# Fitting a nanobody to a GreA/GreB C-terminal domain

The starting design is a nanobody that sets all three of its binding loops against a bacterial protein containing a transcription elongation factor GreA/GreB C-terminal domain.

Target sequence: MNQKVQTKNNSNSTIKIGIPFTCKNSLGKNYTFTIVPEKDSDIYHNKISAYSALGKAILDKSIGEKTKVEAPGGKYEVKILKILNRYG

Starting nanobody: EVQLVESGGGLVQPGGSLRLSCTTSTSIFSDFIMGWYRQAPGKQRELVASILSERRINYADSMKGRFTISRDNARNTVFLEMNNLTTEDTAVYYCNALYKHPLSPSKNYWGQGTQVTVSS

This is the structural model for those sequences.
């Protein structure tokens, strides 16, 4: 079922460049990433570009949305849990 | 499937320079840690240099100061600029693309290699 209804034009509820977000995989494990410019990409610190497999799949998606990611190691699904506005 | 095509190898005199290129066939080039490896006859393949971004470059100690790795993500290409070559640099040079991500199994892709021969 599509969960887009929860994201009506609230910029705090959509994935934005520079703003950390939390997602979970199909096994329920949580991860935190930030979409950054390509020059700043660093998967060892969970910084991904908008052109990455994950970045393409989740940019502009909203809290509660699920999306499939096609990666070289196989397909996986993530659900967006939280957008971490205003660091701390 | 990711395909890697190397070019720029050849014969060069000691002290000379070469620039290797490797172009990829992926739409997610920015996800890859790109690398150059080499293998001389009778030796194991060894890392020369790897690059994720301008902030994440690694060189093998023996190549420091002589070799430069760079990438052009708009053209899906990684480069290796090799200067002050010696006969000990003679090897087949391989392009490598490594996908490493906490949400997905790792995956390596290798090119066919390009021969570099340093000889008088």
């Amino acid at each position: 079922m599509n969960q887009k209804v929860q994201t009506k034009n609230n910029s705090n509820s959509t994935i934005k460049i520079g703003i950390p977000f939390t997602c979970k995989n199909s096994l329920g494990k949580n991860y935190t990433f930030t979409i950054v410019p390509e020059k700043d990409s660093d998967i060892y610190h969970n910084k991904i570009s908008a052109y990455s497999a994950l970045g393409k799949a989740i940019l502009d998606k909203s809290i509660g949305e699920k999306t499939k990611v096609e990666a070289p190691g196989g397909k996986y699904e993530v659900k967006i849990l939280k957008i971490l506005n205003r660091y701390g | 499937e990711v395909q890697l095509v190397e070019s720029g190898g050849g014969l060069v005199q000691p002290g000379g320079s070469l620039r290797l290129s490797c172009t990829t066939s992926t739409s997610i080039f920015s996800d890859f840690i790109m690398g150059w490896y080499r293998q001389a006859p009778g030796k194991q393949r060894e890392l020369v240099a790897s690059i994720l971004s301008e902030r994440r470059i690694n060189y093998a100690d023996s190549m420091k100061g002589r070799f430069t790795i760079s990438r052009d993500n708009a053209r899906n290409t990684v480069f290796l600029e090799m200067n002050n070559l010696t006969t000990e640099d003679t090897a087949v040079y391989y392009c490598n693309a490594l996908y490493k991500h906490p949400l997905s199994p790792s995956k390596n892709y290798w090119g066919q290699g390009t021969q570099v021969t340093v000889s008088s």

Numbering runs sequentially along each chain, without an antibody scheme. In CDR1, D31 hydrogen bonds to the backbone of target A53. CDR2 follows the target's polar loop from K39 to Y44, while CDR3 lays H101, P102 and L103 on a hydrophobic patch around target Y31 and F33.

All structures and binding changes here are computed, not measured. Each mutant is made from, and compared with, the best design so far: the incumbent.

## CDR3 and the CDR1 backbone contact

Does H101F make a better, worse or equivalent binder?

Result: A worse binder, as predicted. In CDR3, histidine lies against target F33 and I43. Phenylalanine keeps I43 but trades F33 for I48, and although L103 gains a hydrogen bond, CDR1 loses its bonds to target K56 and S49. The larger ring may shift the whole nanobody.

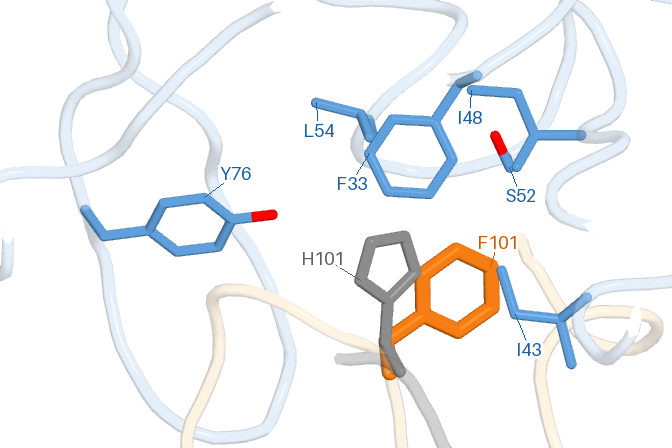
H101F near target F33, I43 and I48, with the old side chain gray, the new one orange and the target blue. In every panel, a dashed line is a polar contact in that particular model; a bond that most other predictions lack is treated as absent in the text.

We need a binder at least as good as the incumbent. Does P102A clear that bar?

Result: No, it is predicted to fall far short. Proline nestles against target Y31, F33 and I43, whereas alanine reaches only Y31. The ring probably both fills this patch and shapes CDR3.

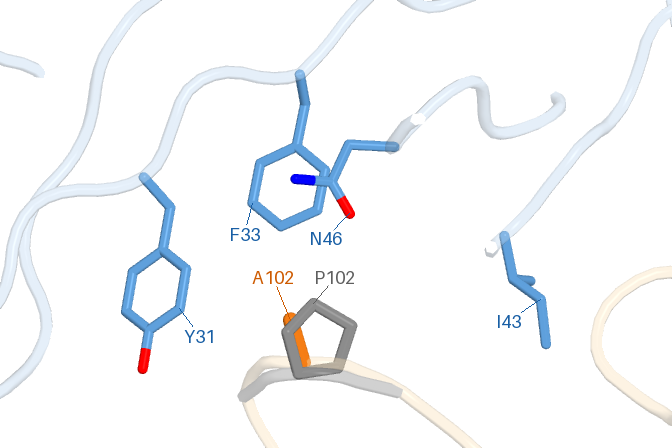
P102A beside target Y31, F33 and I43.

Say we put D31G into CDR1. Gain, loss or no real change?

Result: A large predicted loss. Aspartate touches target S52 and bonds to the A53 backbone. Glycine removes that side chain and adds flexibility, which may be why the mutant has no reliable placement.

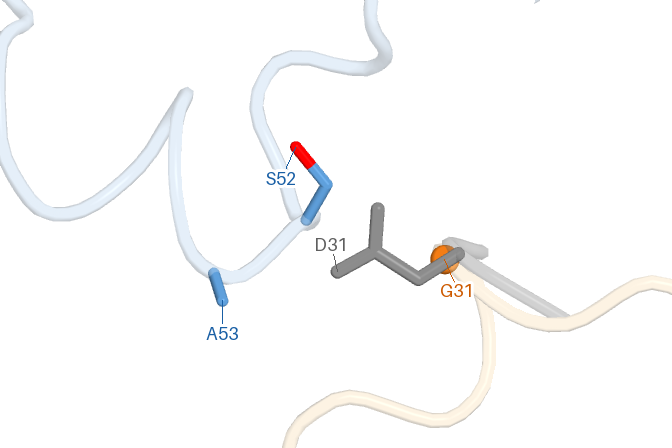
D31G beside target S52 and A53.

How does H101D affect binding?

Result: Modelled binding is severely impaired. Aspartate hydrogen bonds to target Y76 but abandons F33 and I43, while the binder's P102 slips off target Y31. A short, charged group seems poorly suited to this greasy surface.

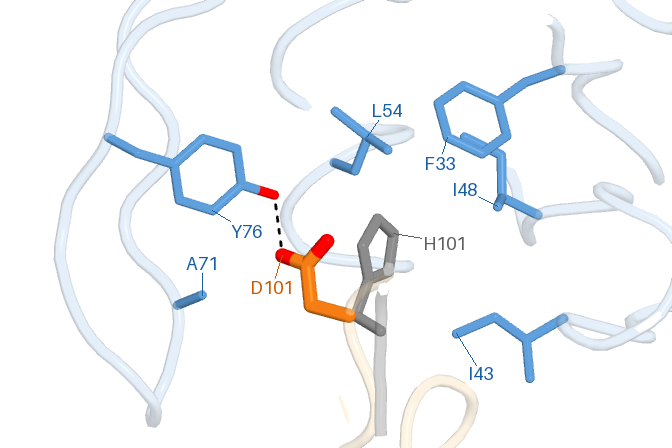
H101D among target F33, I43 and Y76.

Is P105A better, worse or equivalent?

Result: About equivalent in the prediction, so the incumbent stays. This CDR3 proline rests on target G73, which alanine only grazes. That contact appears to contribute little.

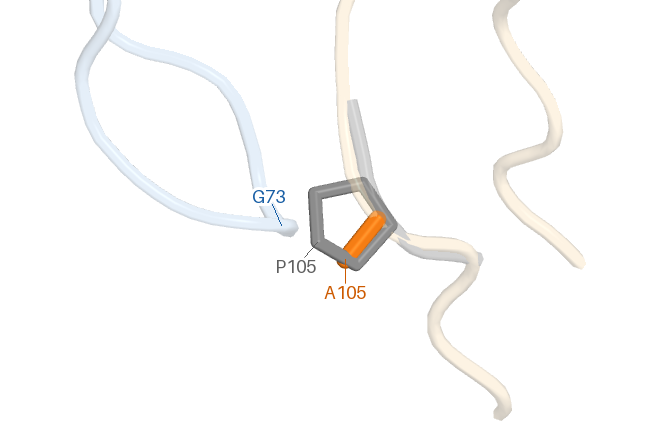
P105A next to target G73.

## Around the target's polar loop

Does D31E with L52V at least match the incumbent?

Result: No, computed binding is far weaker. Glutamate preserves the contacts with target S52 and A53, while valine in CDR2 touches target Y44 instead of D42. The binder's S27 and S30 lose their hydrogen bonds. This pair alone cannot tell us which mutation is responsible.

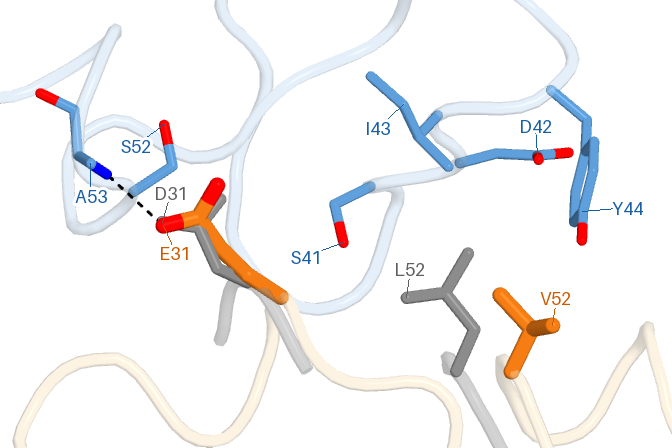
D31E and L52V with target D42, Y44, S52 and A53.

Suppose we introduce S30H. Is that a gain, a loss or neither?

Result: A predicted gain, and S30H joins the incumbent. Serine in CDR1 touches target E38 and hydrogen bonds to S49. Histidine bonds to E38 instead and leans on target Y51, while the binder's S53 adds a bond to the target K39 backbone. A polar ring plausibly suits a site with both acidic and aromatic neighbours.

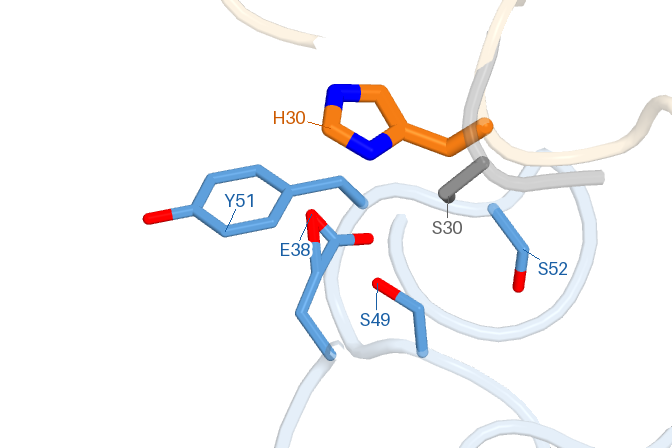
S30H among target E38, S49 and Y51.

What happens to binding with D31A and S53R together?

Result: It is predicted to be badly impaired. The mutations remove the aspartate that bonds to target A53 and the CDR2 serine that bonds to the backbone of target K39 and S41. No dependable structure emerges, and either change could be the cause.

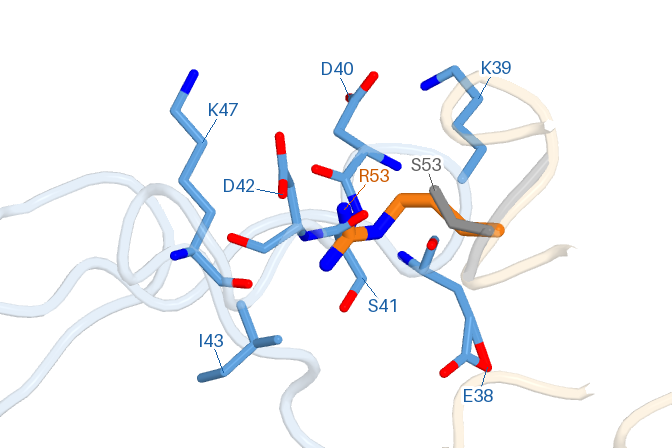
S53R from the double mutant, laid onto the earlier design's pose near target K39 and S41.

Do S53Y and P102H make a better, worse or equivalent binder?

Result: A far worse one, by prediction. Bulky rings replace a serine tucked against target K39 and S41 and a proline seated on target Y31, F33 and I43. Crowding is plausible at either site, but the new contacts are too uncertain to say.

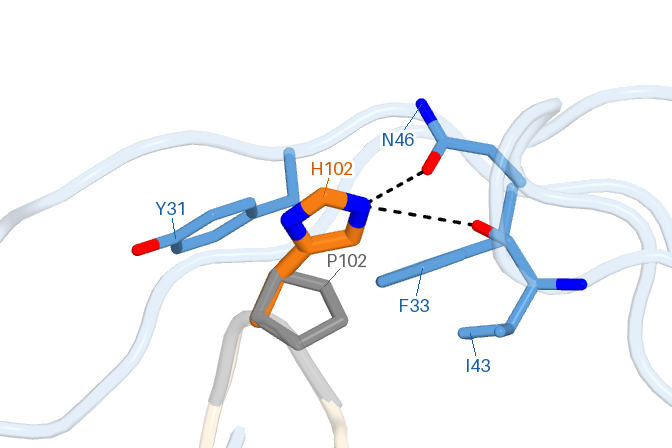
P102H beside target Y31, F33 and I43.

Can S53E with S104I hold level with the incumbent?

Result: No, expected binding falls far below it. Glutamate brings negative charge toward a target loop already carrying E38, D40 and D42, and isoleucine adds bulk where CDR3 meets target Y76. The mutant cannot be placed with confidence, and the two effects cannot be separated.

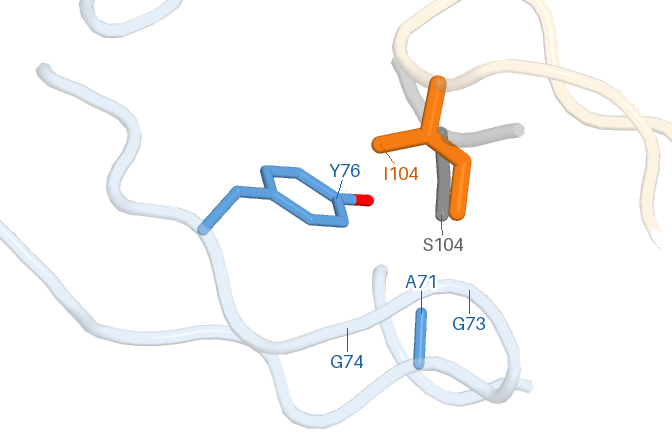
S104I near target G73 and Y76.

Say we make D31E alone. Gain, loss or no real change?

Result: No real change is predicted, and the incumbent keeps D31. Glutamate still touches target S52 and bonds to the A53 backbone, so either acid seems to serve. That points to L52V, or the combination, in the earlier pair, though that mutant also lacked H30.

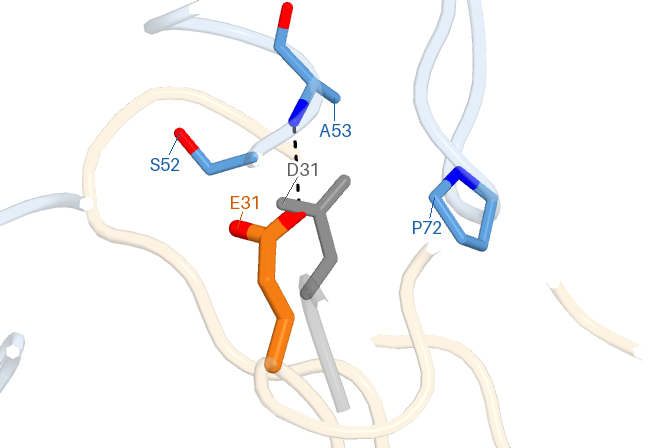
D31E with target S52, A53 and P72.

## Contacts across the three loops

How does binding respond to Y99G with S104K?

Result: It is heavily impaired in the model. In CDR3, glycine removes the ring covering target A71, P72 and G73, and lysine puts a long, charged chain where serine meets target Y76. The resulting arrangement is uncertain, and neither mutation can be singled out.

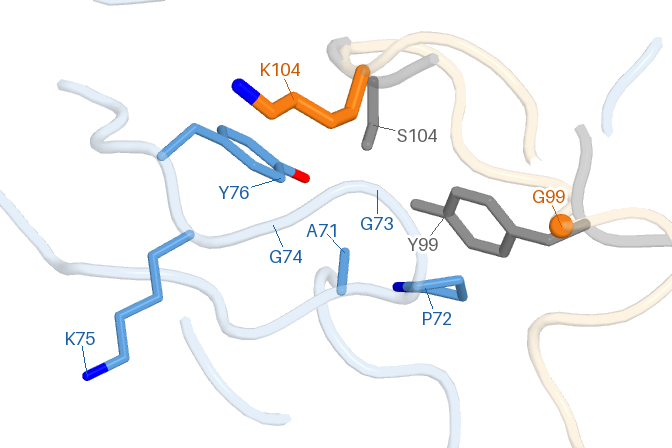
Y99G and S104K around target A71, P72, G73 and Y76.

Where does R56N land: better, worse or equivalent?

Result: A better predicted binder, so R56N is carried forward alongside S30H. This CDR2 arginine forms a salt bridge with target D42 but also sits near the positive target K47. Neutral asparagine only brushes target S41 and D42. Relief from repulsion or bulk may outweigh the lost salt bridge.

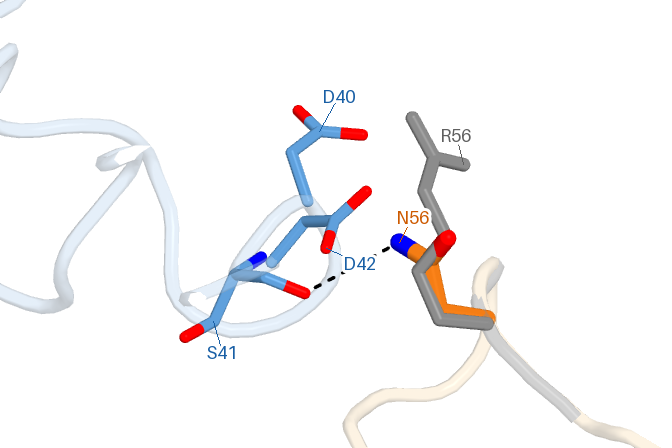
R56N beside target D40, S41 and D42.

Is L52R at least as good as this incumbent?

Result: No, it is predicted to be much worse. Leucine rests against target D42, and although arginine could in principle pair with that acid, no convincing complex forms. The position may need compact, nonpolar packing.

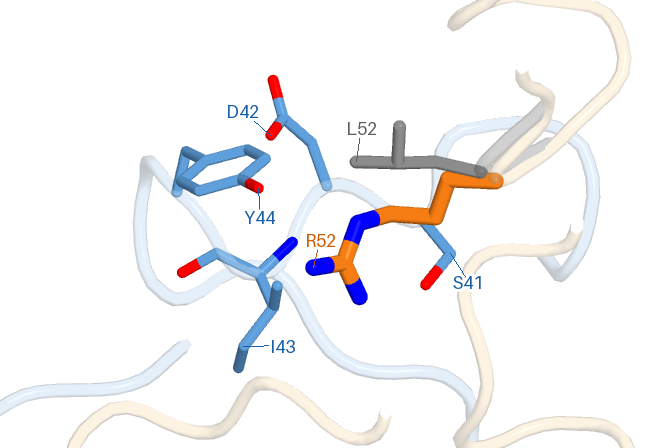
L52R laid onto the earlier design's pose near target D42 and Y44.

If we build in P102D, does binding gain, lose or hold?

Result: A large computed loss, with no trustworthy placement. Aspartate would put a charge where proline meets target Y31, F33 and I43. As with alanine, losing the ring's fit and rigidity is a likely cost.

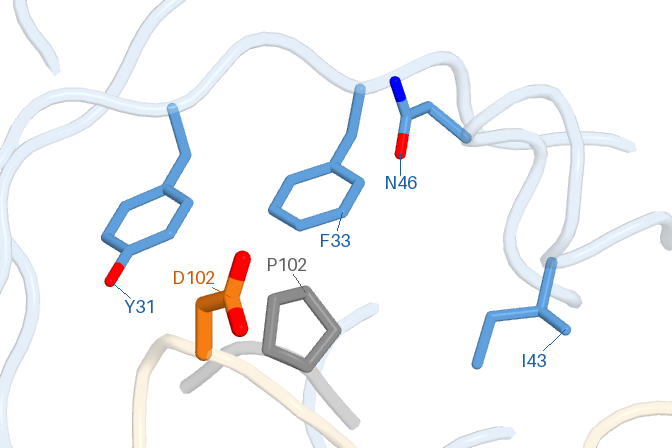
P102D facing target Y31, F33 and I43.

What does S53R do on its own?

Result: It sharply impairs predicted binding, even with D31 intact. Serine sits close enough to bond to the backbone of target K39 and S41. Arginine's contacts are unresolved, but a lack of room would also fit the tyrosine and glutamate mutants.

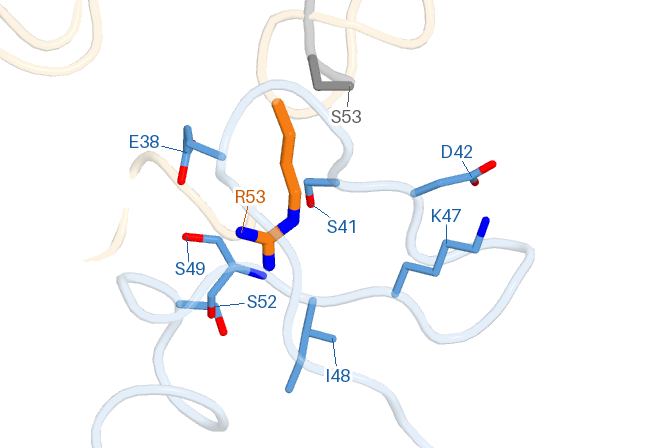
S53R laid onto the earlier design's pose among target E38, S41 and D42.

Does H30K give a better, worse or equivalent binder?

Result: A far worse binder in the model. Histidine bonds to target E38 and lies against Y51, while lysine leaves the docking uncertain. Since serine is also workable here, the site may prefer a shorter polar group to a long, flexible cation.

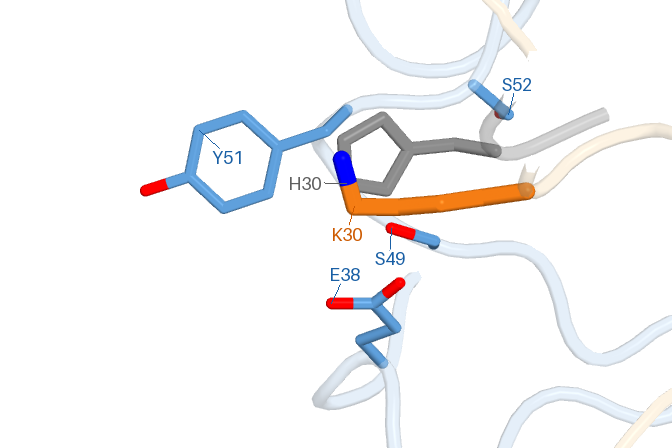
H30K near target E38 and Y51.

Does Y99N meet the incumbent's standard?

Result: No, it misses by a wide predicted margin and has no well-defined position on the target. Tyrosine spreads over target A71, P72 and G73. Aromatic faces pair well with proline, and small, polar asparagine probably cannot supply that surface.

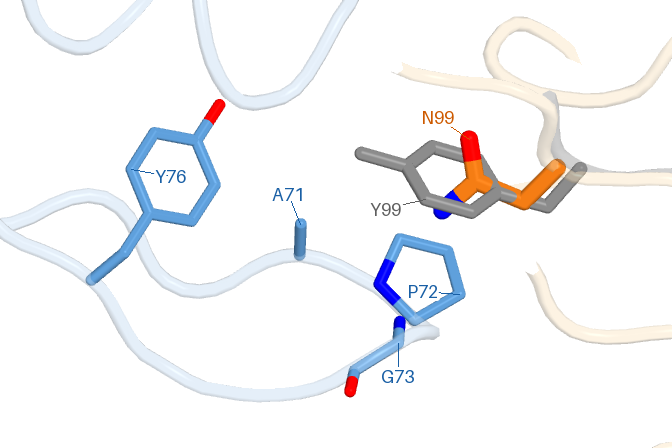
Y99N beside target A71, P72 and G73.

Say we combine L52I and L103F. Gain, loss or no real change?

Result: A predicted gain, and both enter the incumbent. Isoleucine keeps target D42 and adds Y44. In CDR3, phenylalanine retains leucine's contacts with target Y31, F33, Y76 and V78 and extends to C23, K24, N25 and K29. Fuller packing is a reasonable explanation, though neither mutation is tested alone.

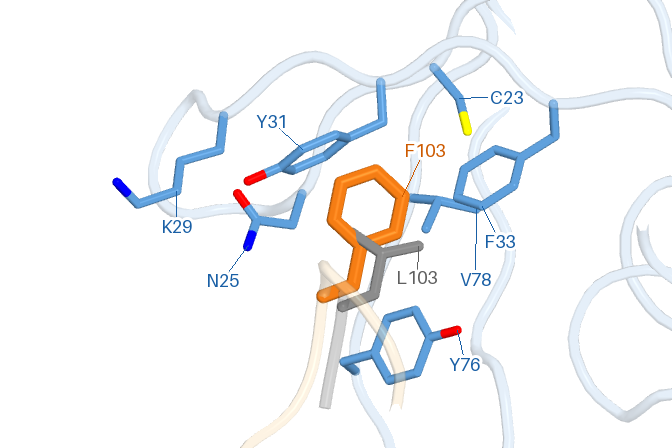
L103F among target C23, N25, K29, Y31, F33, Y76 and V78.

## The whole interface

The best design carries S30H, L52I, R56N and L103F. It is predicted to bind far better than the start, with a confidently modelled interface.

Final nanobody: EVQLVESGGGLVQPGGSLRLSCTTSTSIFHDFIMGWYRQAPGKQRELVASIISERNINYADSMKGRFTISRDNARNTVFLEMNNLTTEDTAVYYCNALYKHPFSPSKNYWGQGTQVTVSS

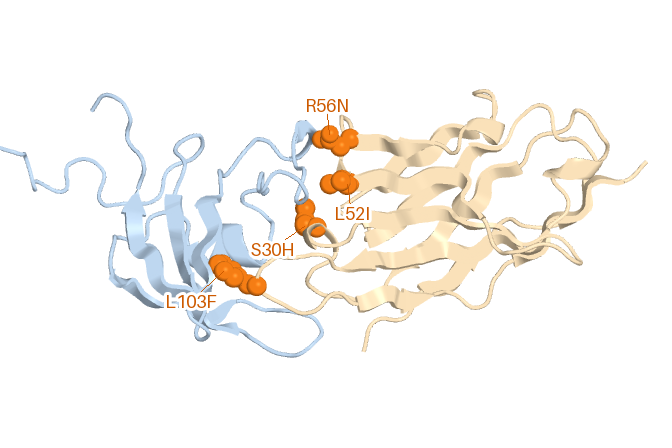
The final complex, with the target pale blue, the binder pale orange and the side chains changed from the start as orange spheres.

On the target's hydrophobic patch, the predictions favor a CDR3 with histidine at 101, proline at 102 and a large nonpolar residue at 103, plus tyrosine at 99 over target P72. Binder position 105 is more forgiving and accepts alanine.

On the polar side, they favor histidine at binder position 30, between target E38 and Y51, and an acid at 31 for the target A53 backbone. CDR2 does best with leucine or isoleucine at 52, a small serine at 53 to bond with the target backbone, and neutral asparagine over arginine at 56.

They argue against putting acids on the hydrophobic patch, removing the rings at binder positions 99 and 102, or enlarging 53. Nor does the target's acidic loop simply reward positive charge: lysine at binder position 30 and arginine at 52 or 53 are each predicted to weaken binding greatly.